The starting design is a helical minibinder of 74 residues, set against a bacterial CHAP domain-containing protein.

Target sequence: MVATGPDALAWNSYDYKGVCPSPNGGKQIDDRWGMWECECTSYSADKLNERGVPFRWNYKSTNWGSAGHWLSAAKATGTPYGTYPRRGDVAWWSFGHVAYVDAVDSYGNVTISEYNWSWNRNFNTRTLKRGTSSYPNYFIRF

Starting design: NKEPTKEEREEFIEQFGKLLKESPEFKKLFESADWKNFTEEDFEKFYKLFVKEHPIPYDLFKLLMKLMVRRMNQ

The binder leans on the target mainly through helices 1 and 4. Its F16, L20, F30 and M72 gather around the target's F95, its R9, F12 and L67 meet the target's W119, and its I13 and M68 touch both rings. Every structure and every effect on binding described here is a computed prediction, with nothing measured. Each round is compared with the baseline, the best design so far.

What happens with Q74L, at the binder's very end? The design ranks about the same. Glutamine rests against the target's W36 and S66, while leucine keeps the W36 contact and hydrogen-bonds to S66 through its own backbone. Either side chain seems acceptable here, and the baseline stays.

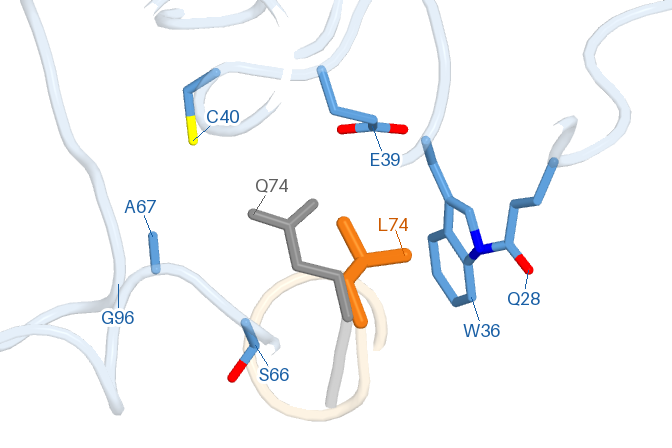
Q74L near the target's W36 and S66, with the old side chain gray, the new one orange and target residues blue. These views use one predicted model apiece and draw its polar contacts as dashes; the text goes by what most predictions agree on, which may be fewer bonds.

What about E53D, in helix 3? The ranking hardly moves. The replacement shortens the side chain while preserving its charge, and neither acid has a lasting contact with the target. The baseline keeps E53.

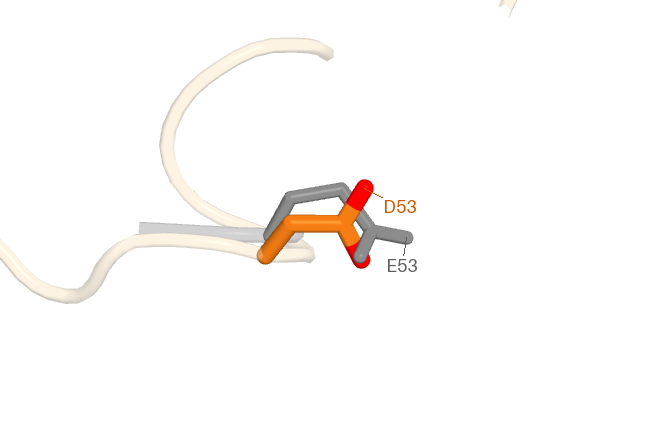
E53D, with no target residue near enough to draw.

How does F16L fare in helix 1? It is predicted to bind worse. Leucine still touches the target's F95, but probably covers it less well than an aromatic ring does. Elsewhere, the binder's R71 loses its hydrogen bond to the backbone of the target's W117. F16 stays.

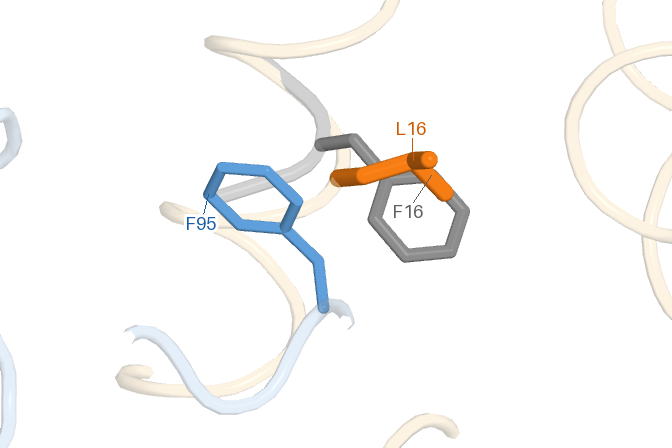
F16L beside the target's F95.

What does an added hydroxyl do, with F30Y in helix 2? This design ranks worse. Phenylalanine lies against the target's S94 and F95, and tyrosine trades that packing for a hydrogen bond to the S94 backbone. The binder's R71 also shifts its backbone bond from the target's W117 to G96. The new bonds apparently cannot repay what is lost, so F30 remains.

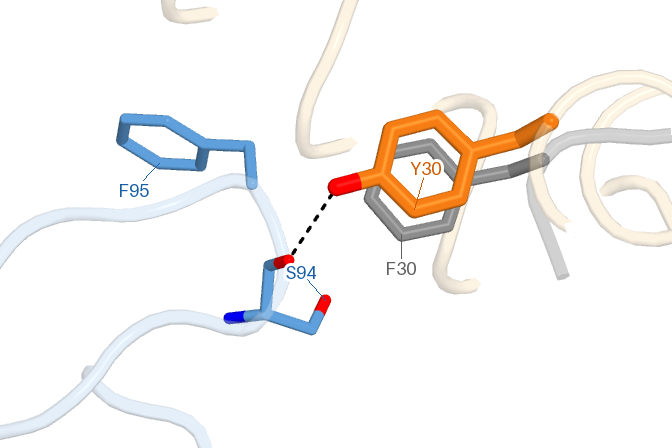
F30Y with the target's S94 and F95.

And L64W, in helix 4? Predicted binding is worse, and L64 is retained. Leucine only grazes the target's W119, and the much larger tryptophan does no more. The contacts leave the decline unexplained.

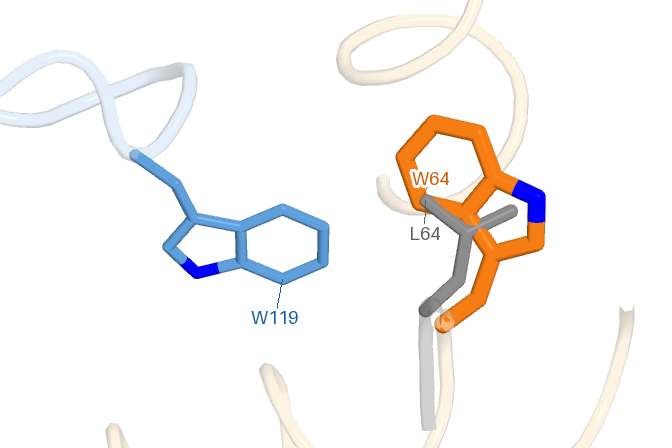
L64W near the target's W119.

What comes of M68W+R70L, both in helix 4? The pair ranks far worse and is dropped. In the baseline, M68 sits against the target's F95 and W119, and R70 against its Q28. Afterwards, the binder cannot be placed with confidence. Tryptophan may crowd the target's rings, but the two replacements cannot be judged separately.

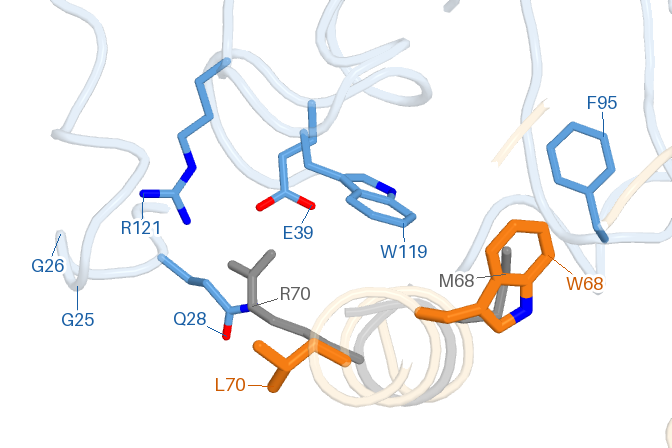
M68W+R70L with the target's Q28, F95 and W119.

Where does K6Q, early in helix 1, leave the design? It is predicted to bind better. Lysine has no persistent partner on the target, whereas glutamine hydrogen-bonds to the target's S118. A shorter, neutral amide that can both donate and accept hydrogen bonds plausibly suits this polar loop. K6Q enters the baseline.

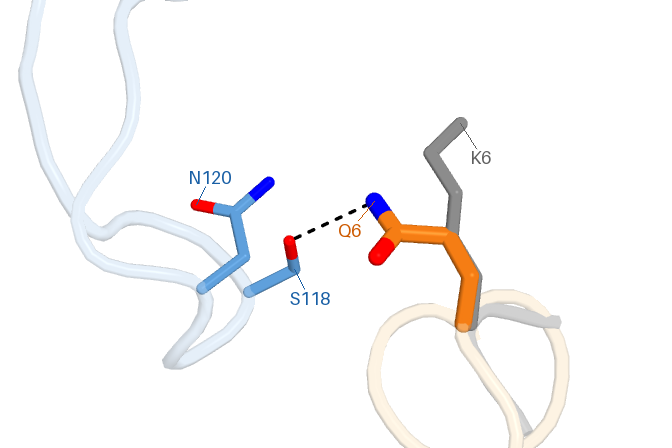
K6Q with the target's S118 and N120.

What follows from M68I in helix 4? The design ranks worse. Methionine reaches both F95 and W119 on the target, but the shorter, branched isoleucine reaches only W119. The binder's F12 also loses W119, and its E14 loses polar links to the target's R126 and S134, although R71 gains a bond to the target's H97. Methionine's length and flexibility seem to matter, and it stays.

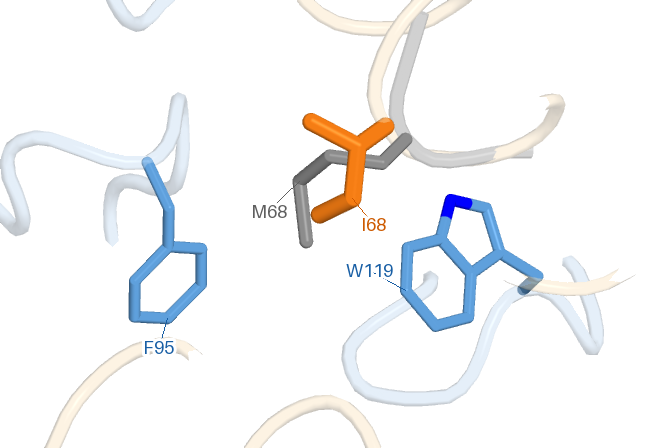
M68I with the target's F95 and W119.

How about R9V, in helix 1? It is predicted to bind worse. Valine touches the target's S118 and W119 just as arginine does, but farther off the binder's R71 loses its bond to the target's W117 backbone and M72 leaves the target's F95. A short, branched residue, less suited to a helix, may shift how the binder sits. R9 is kept.

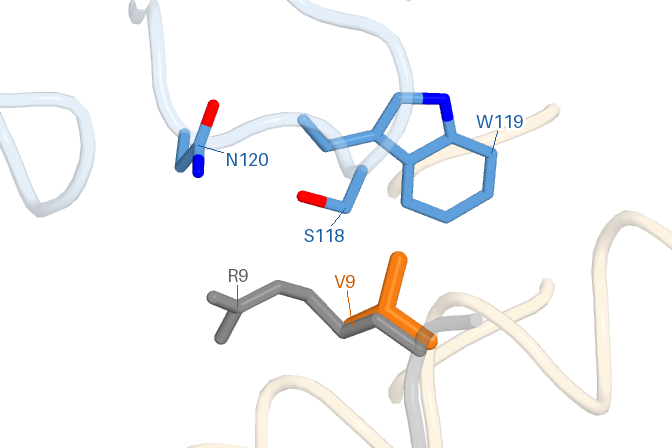
R9V with the target's S118, W119 and N120.

What is the effect of R71H in helix 4? The ranking is worse. Arginine lies along the target's F95, G96 and W119 and hydrogen-bonds to the backbone of N116 and W117. Histidine contacts only G96, with a bond to its backbone, and the binder's M68 and M72 both lose the target's F95. Arginine's reach and multiple donors likely fit this pocket, so it stays.

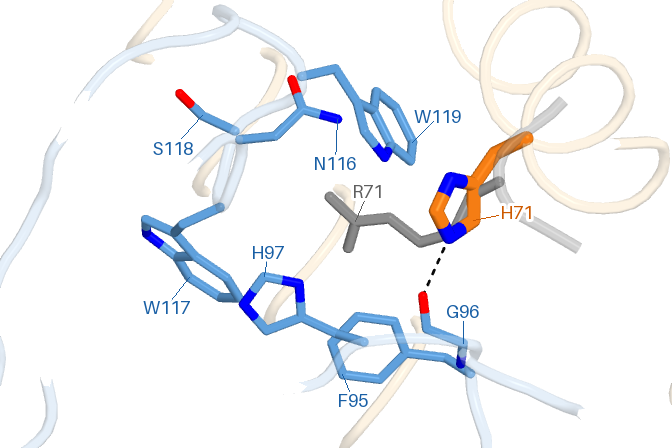
R71H with the target's F95, G96, N116, W117 and W119.

What does Q74L do now that the baseline carries Q6? Again the ranking is essentially level. Leucine gives up packing against the target's S66 but keeps the W36 contact and the bond from its own backbone to S66, which needs no particular side chain. Q74 remains.

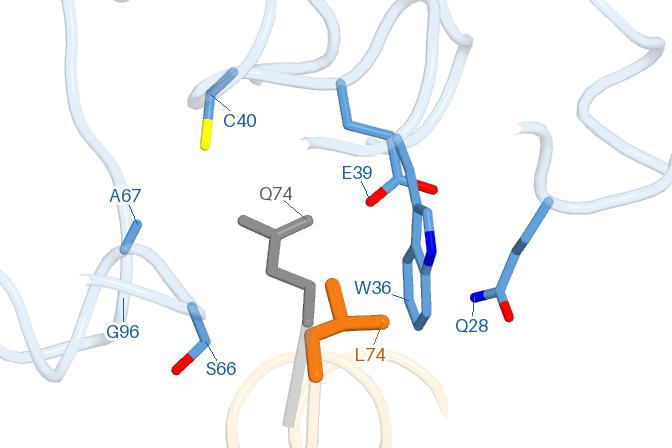
Q74L near the target's W36, E39 and S66.

How does E3V+E14Q turn out? It ranks about the same and is not carried forward. Position 3, in the binder's opening loop, just brushes the target's N24 either way. In helix 1, Q14 still rests on the target's W117 but lacks glutamate's salt bridge to R126 and hydrogen bond to S134. Those links appear dispensable, unless V3 offsets their loss.

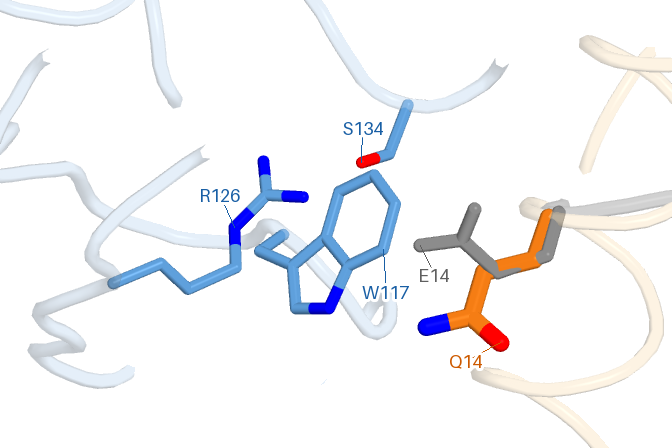
E14Q with the target's W117, R126 and S134.

And E10F+R70M, spanning helices 1 and 4? The pair is predicted to bind far worse and is set aside. F10 adds the target's S118 to glutamate's W117 contact, while M70 loses arginine's faint touch on the target's Q28. The binder's Q6 and R9 gain the target's N120 and N24, respectively, but E14 loses its hold on the target's W117, R126 and S134. The new ring may displace E14, though neither replacement is tested alone.

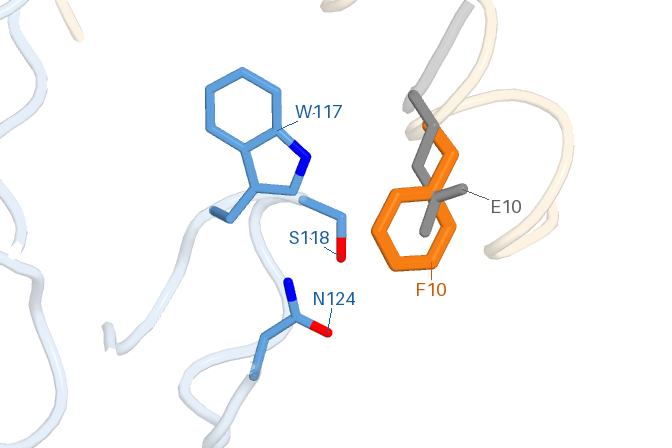
E10F with the target's W117, S118 and N124.

What happens with F12Y+L20N, both in helix 1? This pair ranks worse, leaving the baseline unchanged. Y12 keeps phenylalanine's contact with the target's W119, while N20 exchanges leucine's packing on the target's F95 for a hydrogen bond to S94. The binder's M68 loses F95 too, and its R71 loses the bond to the target's W117. The exchange resembles F30Y, though Y12 could share the responsibility.

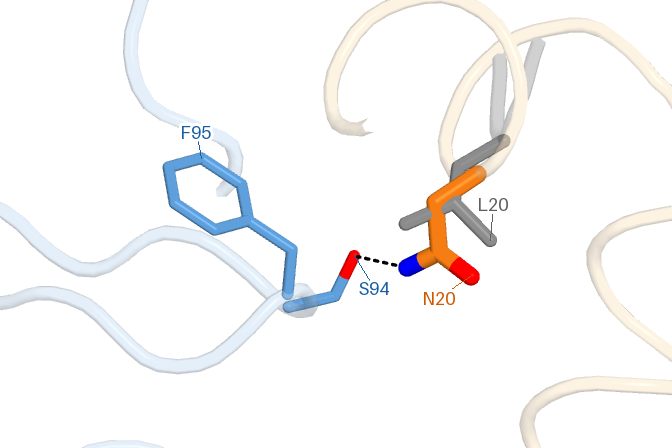
L20N with the target's S94 and F95.

Where does E10S+K21Y, also in helix 1, land? It ranks better and becomes the baseline. S10 only skims the target's W117 and S118, where glutamate leaned on W117. K21 bonded to the backbone of the target's S133 and Y135; Y21 bonds to the G131 backbone and lies across T132 and S133. A broad ring tipped with a hydroxyl may suit that loop, but the credit belongs to the pair.

As with E10F+R70M, the binder's Q6 and R9 gain the target's N120 and N24, and E14 loses the target's R126 and S134, so those shifts alone cannot explain either result. This time, E14 stays on the target's W117.

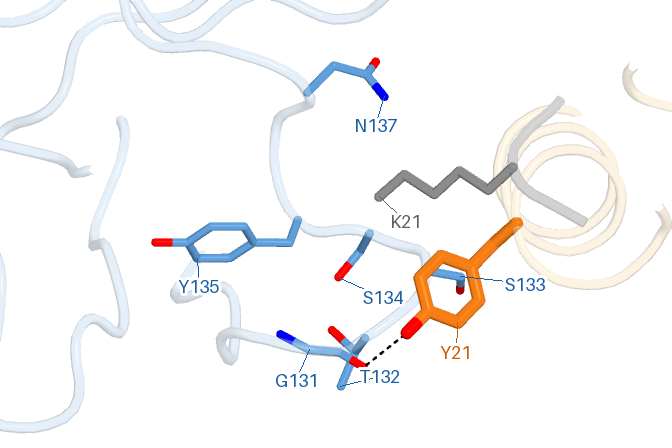
K21Y with the target's G131, T132, S133 and Y135.

What does E14M do in helix 1? It is predicted to bind far worse, and E14 stays. Both side chains rest on the target's W117, so the contacts offer no explanation. Since glutamine was tolerated in an earlier pair, the position may need a polar tip more than a charge.

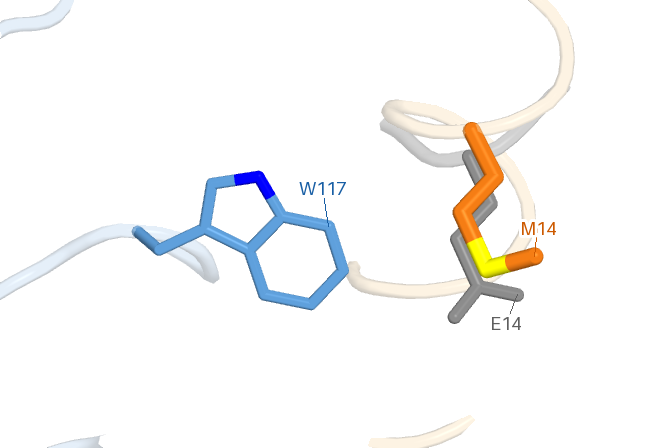
E14M beside the target's W117.

How does the design respond to I13K, in the middle of helix 1? It ranks far worse, and no reliable binding arrangement emerges. Isoleucine nestles among the target's F95, W117 and W119. Lysine would probably bury a charge there, at a high cost in lost hydration. I13 is retained.

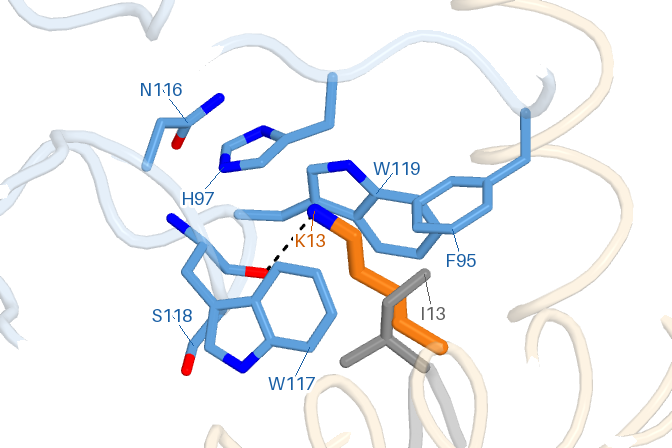
I13K with the target's F95, W117 and W119.

And L63K, in helix 4? The design is predicted to bind better, and the replacement is kept. Neither leucine nor lysine makes a sustained contact with the target, so the interface does not explain the gain. Lysine may simply suit the binder's own surface better.

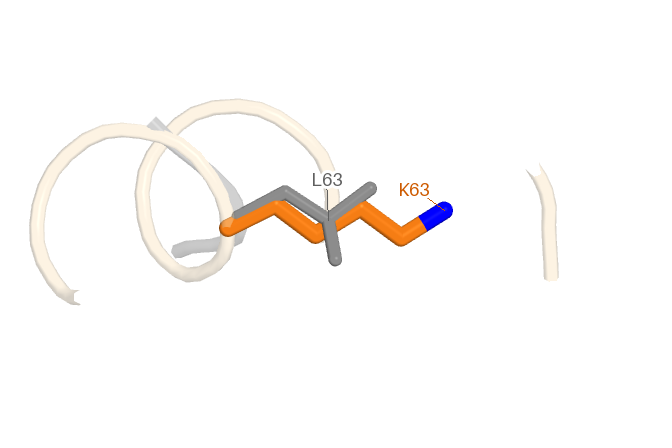
L63K, with no target residue within drawing distance.

The best design overall carries K6Q+E10S+K21Y+L63K. It ranks far better than the start, and its interface is predicted with confidence.

Final design: NKEPTQEERSEFIEQFGKLLYESPEFKKLFESADWKNFTEEDFEKFYKLFVKEHPIPYDLFKKLMKLMVRRMNQ

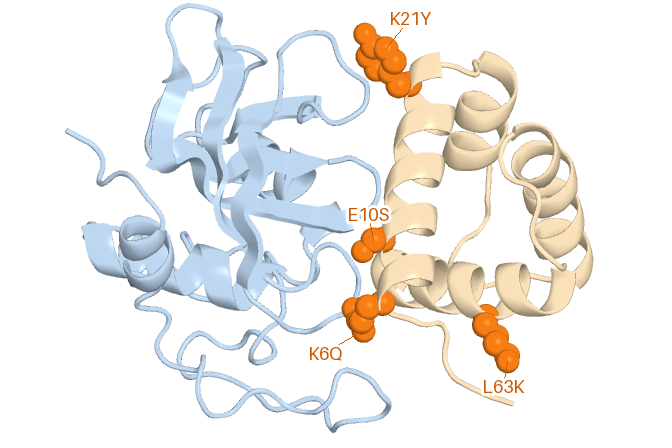
The final complex, with the target pale blue, the binder pale orange and side chains that differ from the start as orange spheres.

What, then, does this target want? The predictions favor a close nonpolar fit around its F95, W117 and W119. On the binder, that means isoleucine at 13, phenylalanine at 16 and 30, and flexible methionine at 68, with F12 and L20 retained. They favor arginine at 71, reaching the backbone of the target's N116 and W117, and arginine at 9, beside the target's W119. Around the rim, they favor a neutral amide at 6, a polar side chain at 14, and small S10 together with aromatic Y21. Away from the interface, lysine is preferred to leucine at 63.

The predictions argue against putting a charge at 13, shortening the side chains at 9, 16, 68 or 71, adding bulk at 64, and giving up packing on the target's F95 for a hydrogen bond to its S94.